Engineer: Our target is the E2 component of 2-oxoglutarate dehydrogenase, dihydrolipoamide succinyltransferase, from Actinomycetes, possibly just one domain. The site spans strands, loops and a helix near the end of the chain. The binder is a nanobody, numbered sequentially rather than by an antibody scheme.

Target sequence: MAEILEVKVPHSGSVENVEINEWLVEVGATVEVDQVLADVSTDKVDTELVSPHAGRIVRLLFGEGDEVAVGTVVALMVAASVSEAEAEEALQGYRHASAE

Starting nanobody: QVQLQESGGGLVAAGGSLRLSCAASGNISSFGIMGWYRQAPGKERELVASITSGGDTDYADSVKGRFTISRDNAKNTVYLAMASLKPEDTAVYYCAALRGKKVLDLYLAFLVNGYWGQGTQVTVSS

The two are predicted to dock like this:
Amino acid sequence: MAEILEVKVPHSGSVENVEINEWLVEVGATVEVDQVLADVSTDKVDTELVSPHAGRIVRLLFGEGDEVAVGTVVALMVAASVSEAEAEEALQGYRHASAE
Amino acid sequence: QVQLQESGGGLVAAGGSLRLSCAASGNISSFGIMGWYRQAPGKERELVASITSGGDTDYADSVKGRFTISRDNAKNTVYLAMASLKPEDTAVYYCAALRGKKVLDLYLAFLVNGYWGQGTQVTVSS
């Protein structure tokens, strides 16, 4: 079963929260490591959320204009080679594991 | 950190009523969505009701018209008023809170990012 890869808001200094200004990718996009996924704002600066993984976006969990804490999982990915059917199966396993 | 504590569970006869409370250790105004989930033995945890900071509510079809969720920010508490209880409502009820407001996949966001209480047992006898 394919692995679900989490995209979290990274810890940076004393920043506690970010606002998602704009998603620059959509579900189904293939991205590389360090590719910009979103424009975000903190109480200090505007910056970018980048991908820690190469792969394909399978879920975005929060919408534009939302404020989320550092460490929040905001997107889920799979490896680019994973089919849509395999990704849906992996998401079902991920939901089940997260509920336990 | 944030801690959630449920209370108000217990044994009740079918057709009866209960009111669950969930006290938060911090100001719940920062939680854009709060909700109640339940898990019966041998079943998966399911959403019962959710309420946004703006007061918008959503309910599972199985409880619609019988259950009412509310929140009281001054008391740092969210409530679930349950009426016309059925044996099928028997479960452990969990309070959950999520800081986001514009959630694109509600169930998954609560599961992965949510703060959860330890649960309170509700048993409805026939």
């Amino acid at each position: 079963m394919a692995e679900i890869l989490e995209v979290k808001v990274p810890h940076s200094g004393s920043v506690e929260n970010v606002e998602i200004n704009e998603w620059l990718v959509e579900v189904g996009a293939t991205v590389e490591v360090d590719q910009v996924l979103a424009d975000v704002s903190t109480d200090k600066v505007d910056t970018e959320l980048v991908s820690p993984h190469a792969g394909r976006i399978v879920r975005l969990l929060f919408g534009e204009g939302d404020e989320v804490a550092v460490g929040t999982v905001v997107a889920l990915m799979v490896a680019a080679s994973v089919s849509e059917a395999e990704a849906e199966e992996a998401l079902q396993g991920y939901r089940h594991a997260s509920a336990e | 950190q944030v801690q959630l504590q449920e209370s108000g569970g217990g044994l009740v006869a079918a057709g009866g009523s209960l009111r669950l409370s969930c006290a938060a250790s911090g100001n719940i105004s920062s939680f854009g969505i709060m909700g109640w989930y339940r898990q019966a033995p041998g079943k998966e945890r399911e959403l019962v009701a959710s309420i946004t900071s703006g007061g918008d509510t959503d309910y599972a079809d199985s409880v619609k018209g019988r259950f009412t969720i509310s929140r009281d920010n001054a008391k740092n508490t969210v409530y679930l008023a349950m009426a016309s209880l059925k044996p099928e409502d028997t479960a452990v009820y969990y309070c959950a809170a999520l800081r986001g407001k514009k959630v694109l996949d509600l169930y998954l966001a609560f599961l992965v990012n949510g703060y959860w209480g330890q649960g309170t047992q509700v048993t409805v006898s026939s």

Analyst: The structures and outcomes are all predictions, with no measurements behind them. The binder starts out using its third complementarity-determining loop, CDR3. Each trial is compared with the baseline, the best design so far.

Engineer: Binder Y107 only grazes target R95 and A99. Should Y107E be considered a downgrade?

Analyst: No, it is predicted to be a lateral move. The glutamate forms a salt bridge with target R95, without evident benefit here. The baseline stays.

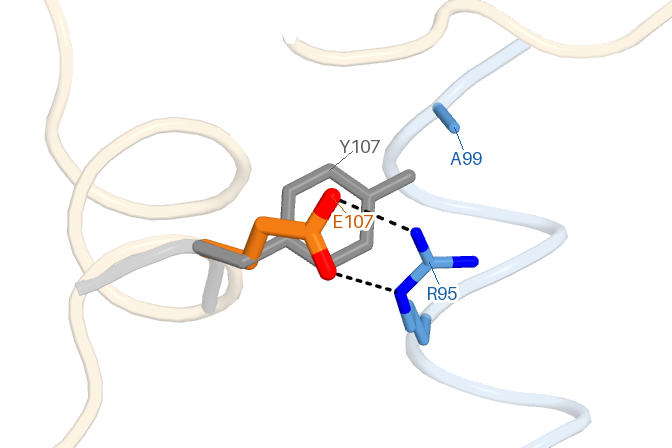
Y107E is shown beside target R95 and A99, with the old side chain gray, the new one orange and target residues blue. In every panel, a dashed line is a polar contact in that particular model; a bond that most other predictions lack is treated as absent in the text.

Engineer: Binder G100 skims target F62, D66 and E67, while K102 runs along target G63 to D66. Is G100Q with K102N expected to enhance or reduce affinity?

Analyst: It is expected to enhance it greatly, and both enter the baseline. Q100 rests against target F62, D66 and V68 and hydrogen-bonds to the E67 backbone, while N102 keeps the lysine's hydrogen bonds. Glutamine may fill space that glycine leaves empty, though this trial cannot divide the credit.

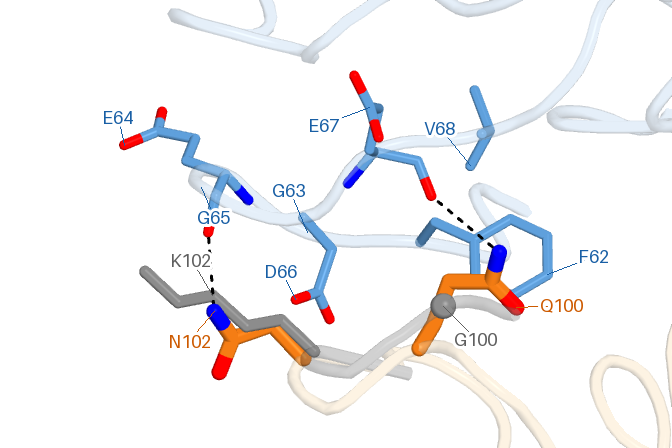
G100Q and K102N are shown with target F62 through V68.

Engineer: Binder D105 forms a salt bridge with target R59, and L108 touches target R59, L61, L76, Y94 and R95. True or false: D105Y with L108N strengthens binding.

Analyst: False; predicted binding weakens. Both new residues contact target R59, and N108 makes hydrogen bonds, but the salt bridge and leucine's hydrophobic contacts disappear. Either loss could be responsible.

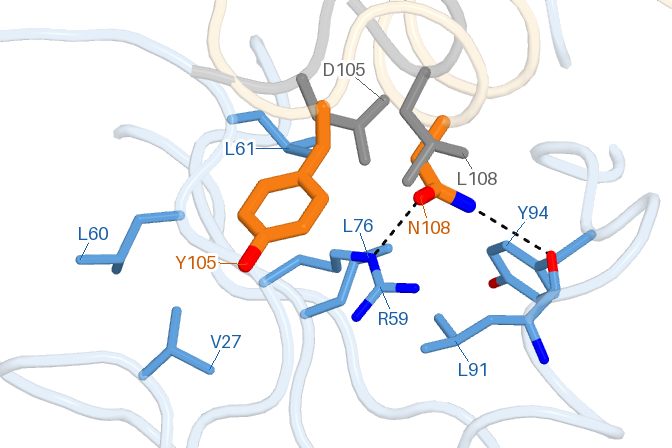
D105Y and L108N are shown with target R59, L61, L76, L91 and Y94.

Engineer: Binder L111 lies against target R95, S98 and A99, and N113 against target F62 and T72. Tell me whether L111V with N113T gains or loses affinity.

Analyst: It loses predicted affinity. V111 retains only target S98, and T113 only F62. These side chains branch close to the backbone and probably lack the reach.

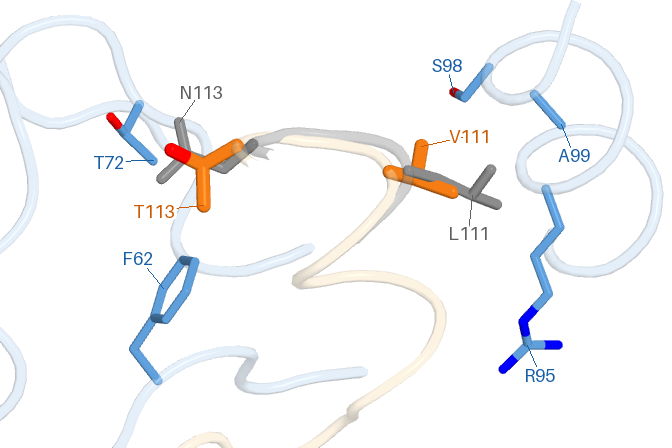
L111V and N113T are shown with target F62, T72, R95, S98 and A99.

Engineer: Return to binder L108, seated against target L61, L76 and their neighbours. Determine whether binding rises after L108F.

Analyst: No, computed binding falls sharply. The ring reaches target L91 but gives up L61 and R95. Phenylalanine is hydrophobic too, so its bulk or flat shape is the likely problem.

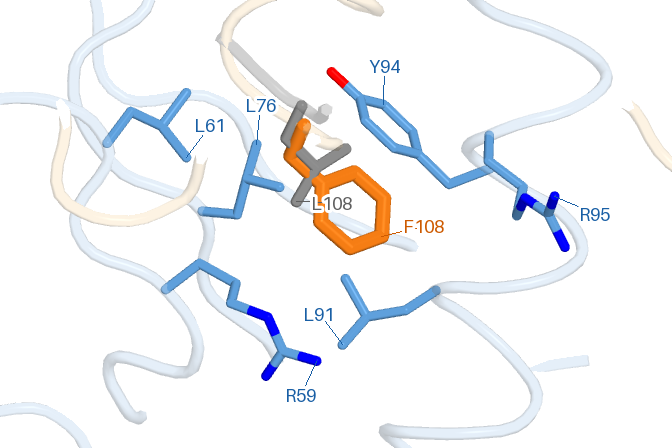
L108F is shown with target R59, L61, L76, L91, Y94 and R95.

Engineer: Binder L111 covers R95, S98 and A99 on the target helix. Is L111N a downgrade from the baseline?

Analyst: Yes, a large predicted downgrade. Asparagine touches only target R95, and binder Q100 loses its hydrogen bond to target E67. A smaller, polar side chain seems to support the loop poorly against the helix.

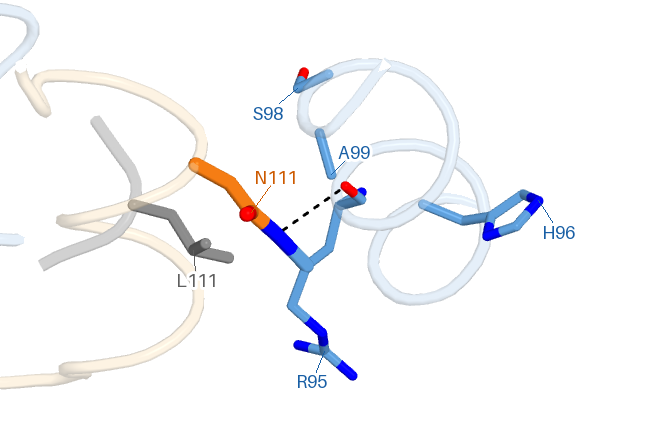
L111N is shown with target R95, H96, S98 and A99.

Engineer: Binder L104 lies across target L60 to G63, with a backbone hydrogen bond to L61. Would L104Q be affinity-enhancing or affinity-reducing?

Analyst: It is expected to be strongly reducing. The backbone bond survives, but packing against target L61 goes. That suggests this patch needs a nonpolar side chain as well as backbone pairing.

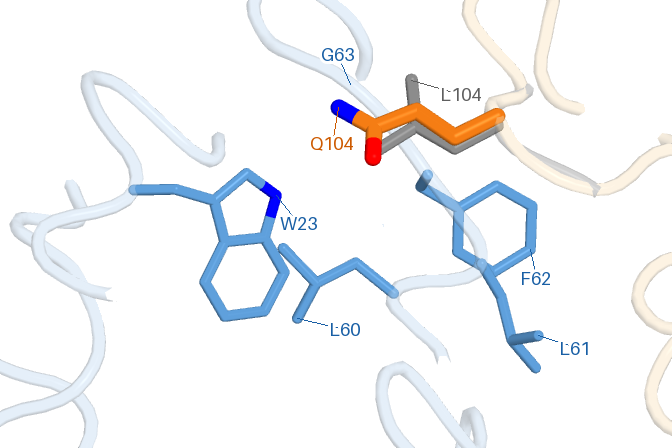
L104Q is shown with target W23 and L60 through G63.

Engineer: In the baseline carrying G100Q and K102N, binder Y107 leans on target R95. True or false: Y107E strengthens binding here.

Analyst: True, modelled binding improves, and the substitution is kept. E107 again pairs with the positive charge of target R95. This time binder R99 also gains a hydrogen bond to target N17, and binder framework residue E44 gains one to target H96. Those additions may explain why a previously neutral substitution helps in this background.

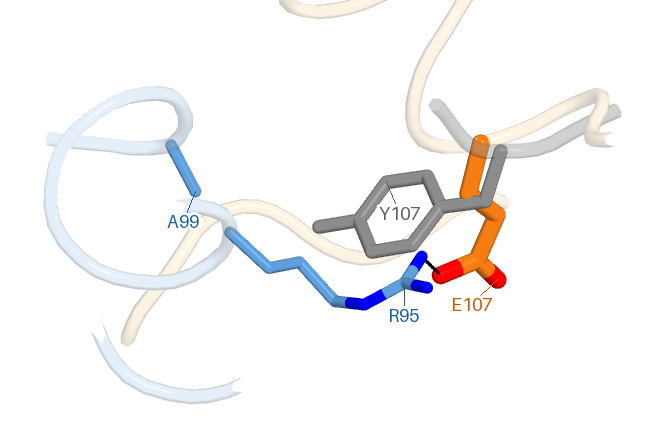
Y107E is shown with target R95 and A99.

Engineer: Binder N102 hydrogen-bonds with target G63, E64 and D66, and L108 now touches target L61, Y94 and R95. Does N102H with L108I gain or lose affinity?

Analyst: It gains predicted affinity and becomes the baseline. Histidine keeps those bonds and adds packing and a side-chain hydrogen bond to target D66. Isoleucine settles on target L61 and L76. Either the extra polar contact or the altered hydrophobic fit could account for the gain.

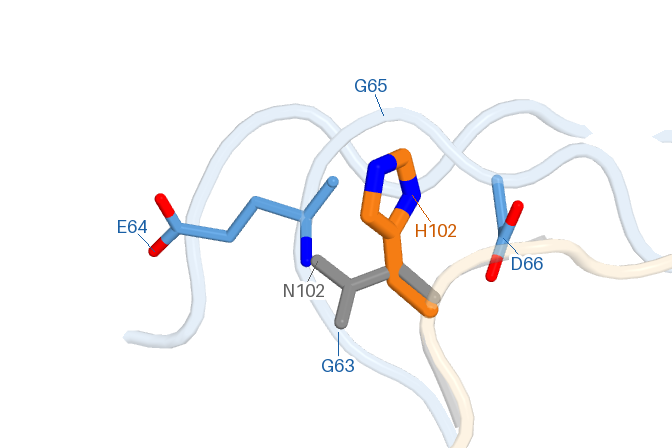
N102H is shown with target G63, E64, G65 and D66.

Engineer: With binder I108 resting on target L61 and L76, determine whether binding rises after I108A.

Analyst: No, it is predicted to fall steeply. The binder cannot be placed reliably, so there are no new contacts to describe. Alanine is presumably too small to span the two leucines.

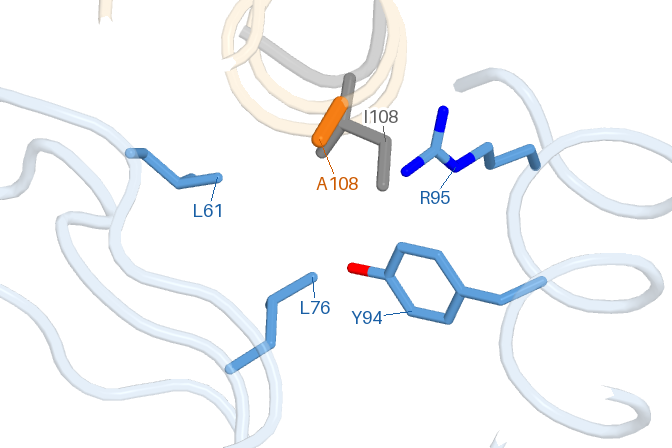
I108A is shown with target L61, L76, Y94 and R95.

Engineer: Binder L111 now contacts target S98 and A99. Should we count L111I as a downgrade?

Analyst: Yes, a severe one in the prediction. Isoleucine only brushes target Y94, R95 and A97, and binder E44 and R45 lose contacts with target A99. Leucine and isoleucine are isomers, so the position of the branch probably matters.

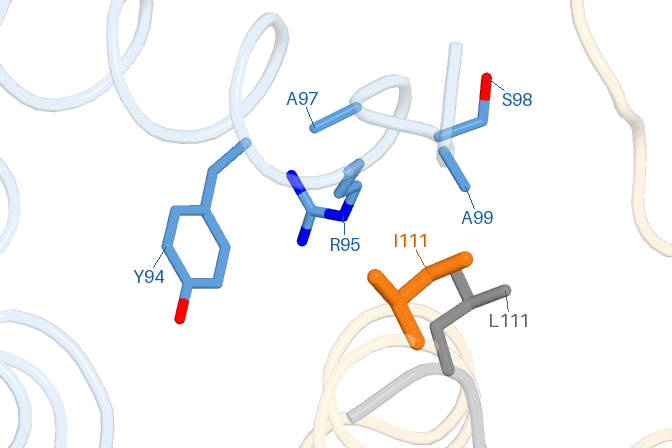
L111I is shown with target Y94, R95, A97, S98 and A99.

Engineer: Binder R99 hydrogen-bonds to target N17, and binder A109 touches target F62. Is R99G with A109G expected to enhance or reduce affinity?

Analyst: It is expected to reduce it greatly. Neither glycine maintains contact with the target, and two glycines may also loosen the loop. Their separate costs are unknown.

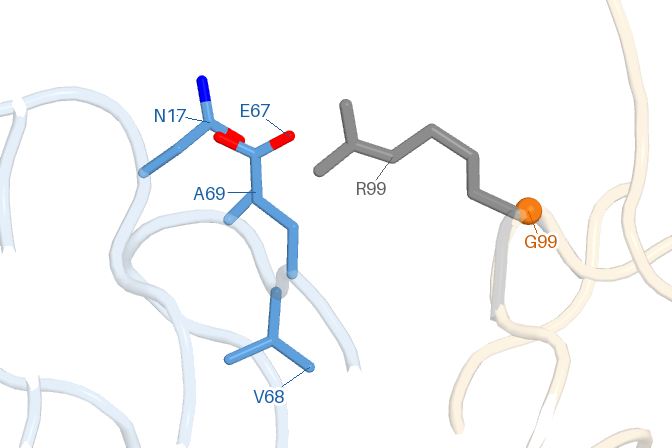
R99G is shown with target N17, E67, V68 and A69.

Engineer: Binder L104 covers target L60 to G63, and L111 meets target S98 and A99. True or false: L104M with L111V strengthens binding.

Analyst: False; computed binding gets much weaker. Methionine loses target G63, valine touches only target R95, and the binder framework loses contacts with target A99. Both leucines may offer a shape that other hydrophobic residues miss, but this pair isolates neither.

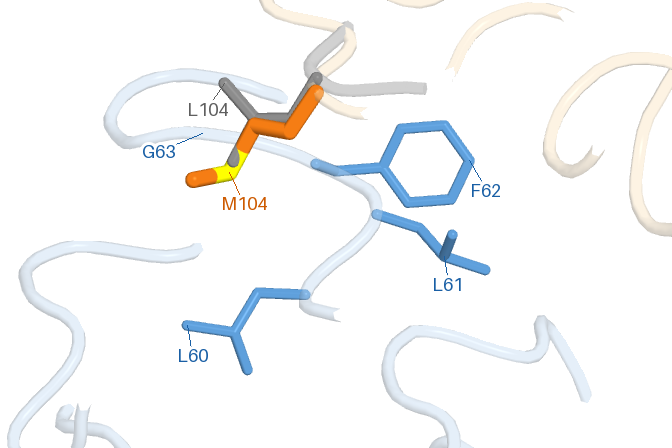
L104M is shown with target L60, L61, F62 and G63.

Engineer: Binder Q100 engages target F62 and D66 to V68, while H102 bonds with target G63, E64 and D66. Tell me whether Q100G with H102G gains or loses affinity.

Analyst: It loses a great deal of predicted affinity. G102 keeps its backbone bonds to target G63 and D66, but the side-chain bonds vanish and G100 scarcely reaches the target. Backbone pairing alone appears insufficient.

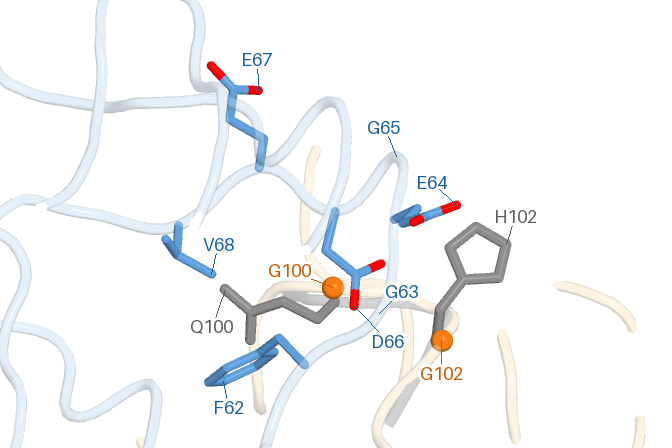
Q100G and H102G are shown with target F62 through V68.

Engineer: Binder V112 sits against target V73 and Y94. Does binding rise after V112P?

Analyst: No, modelled binding drops sharply. Proline keeps target V73 but loses Y94, and the framework loses hydrogen bonds to target H96 and A99. Its ring restricts the backbone and may shift the loop.

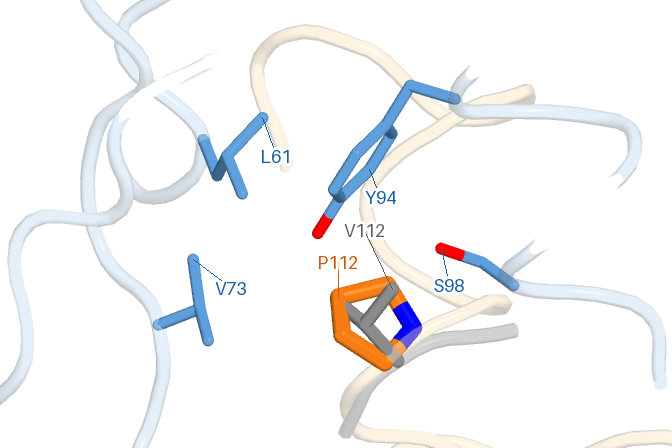
V112P is shown with target L61, V73, Y94 and S98.

Engineer: Binder E107 forms the salt bridge with target R95, and A109 abuts target F62. Is E107Q with A109F a downgrade?

Analyst: Yes, a major predicted downgrade. No dependable bound arrangement emerges, so contacts cannot explain it. Glutamine removes the charge and phenylalanine might crowd target F62, but both explanations are conjecture.

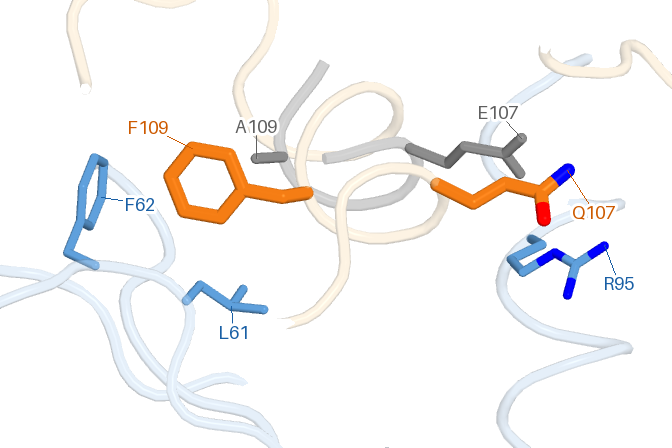
E107Q and A109F are shown with target L61, F62 and R95.

Engineer: Binder Q100 and H102 both touch target D66 and hydrogen-bond to the nearby target backbone. Would Q100G with H102A enhance or reduce affinity?

Analyst: A large reduction is expected. Alanine touches target G63 and keeps its own backbone bonds, but G100 makes only glancing contact, and binder A109 leaves target F62. As with the glycine pair, the missing polar side chains are the likely cause.

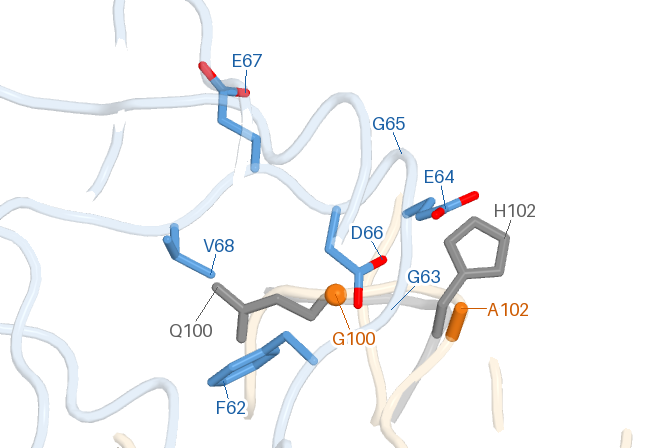
Q100G and H102A are shown with target F62 through V68.

Engineer: Take binder V112 again, against target V73 and Y94. True or false: V112L strengthens binding.

Analyst: False; predicted binding gets weaker. Leucine keeps both partners, so the local contacts do not explain it. Binder R99 and H102 lose side-chain bonds to target N17 and D66, respectively, perhaps because the added bulk nudges the loop.

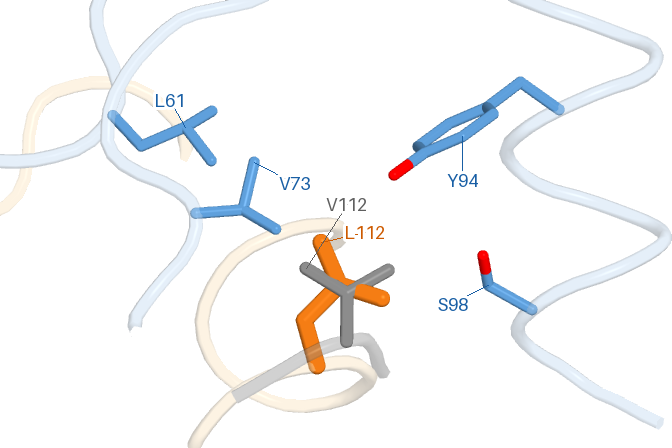
V112L is shown with target L61, V73, Y94 and S98.

Engineer: Which design is best overall?

Analyst: The one carrying G100Q, K102H, Y107E and L108I. It is predicted to bind far better than the start, with a confidently modelled interface.

Final nanobody: QVQLQESGGGLVAAGGSLRLSCAASGNISSFGIMGWYRQAPGKERELVASITSGGDTDYADSVKGRFTISRDNAKNTVYLAMASLKPEDTAVYYCAALRQKHVLDLEIAFLVNGYWGQGTQVTVSS

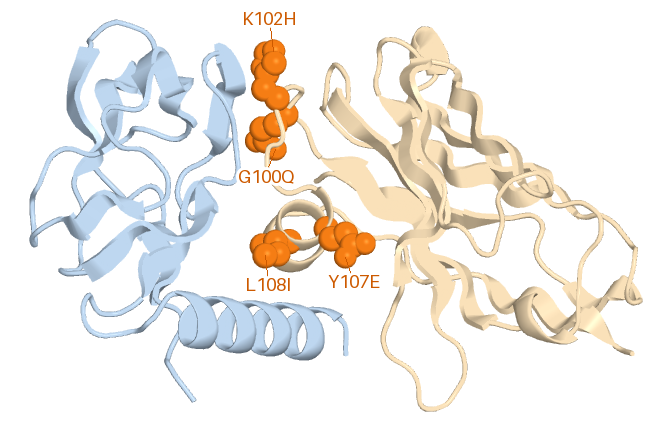
The final complex shows the target in pale blue and the binder in pale orange, with side chains that differ from the start as orange spheres.

Engineer: What does this target want from a binder?

Analyst: The predictions favor a CDR3 that pairs its backbone with target L61 and G63 and fits closely over the hydrophobic surface around target L61, F62, V73 and L76. On the binder, that means leucine at 104, isoleucine or leucine at 108, valine at 112 and probably alanine at 109, with leucine at 111 against the target helix.

Around that core, they favor polar partners: glutamine at 100 and histidine at 102 along target E64 to E67, and, in that improved loop, glutamate at 107 facing target R95. Binder D105, R99 and N113 appear worth keeping for their contacts with target R59, N17 and T72, although each is changed only in a pair.

They disfavor polar replacements for the hydrophobic residues, stripping 100 and 102 of their side chains, alanine or phenylalanine at 108, and proline at 112. Even conservative substitutions at 111 and 112 lower predicted affinity, so side-chain shape appears to count alongside hydrophobicity.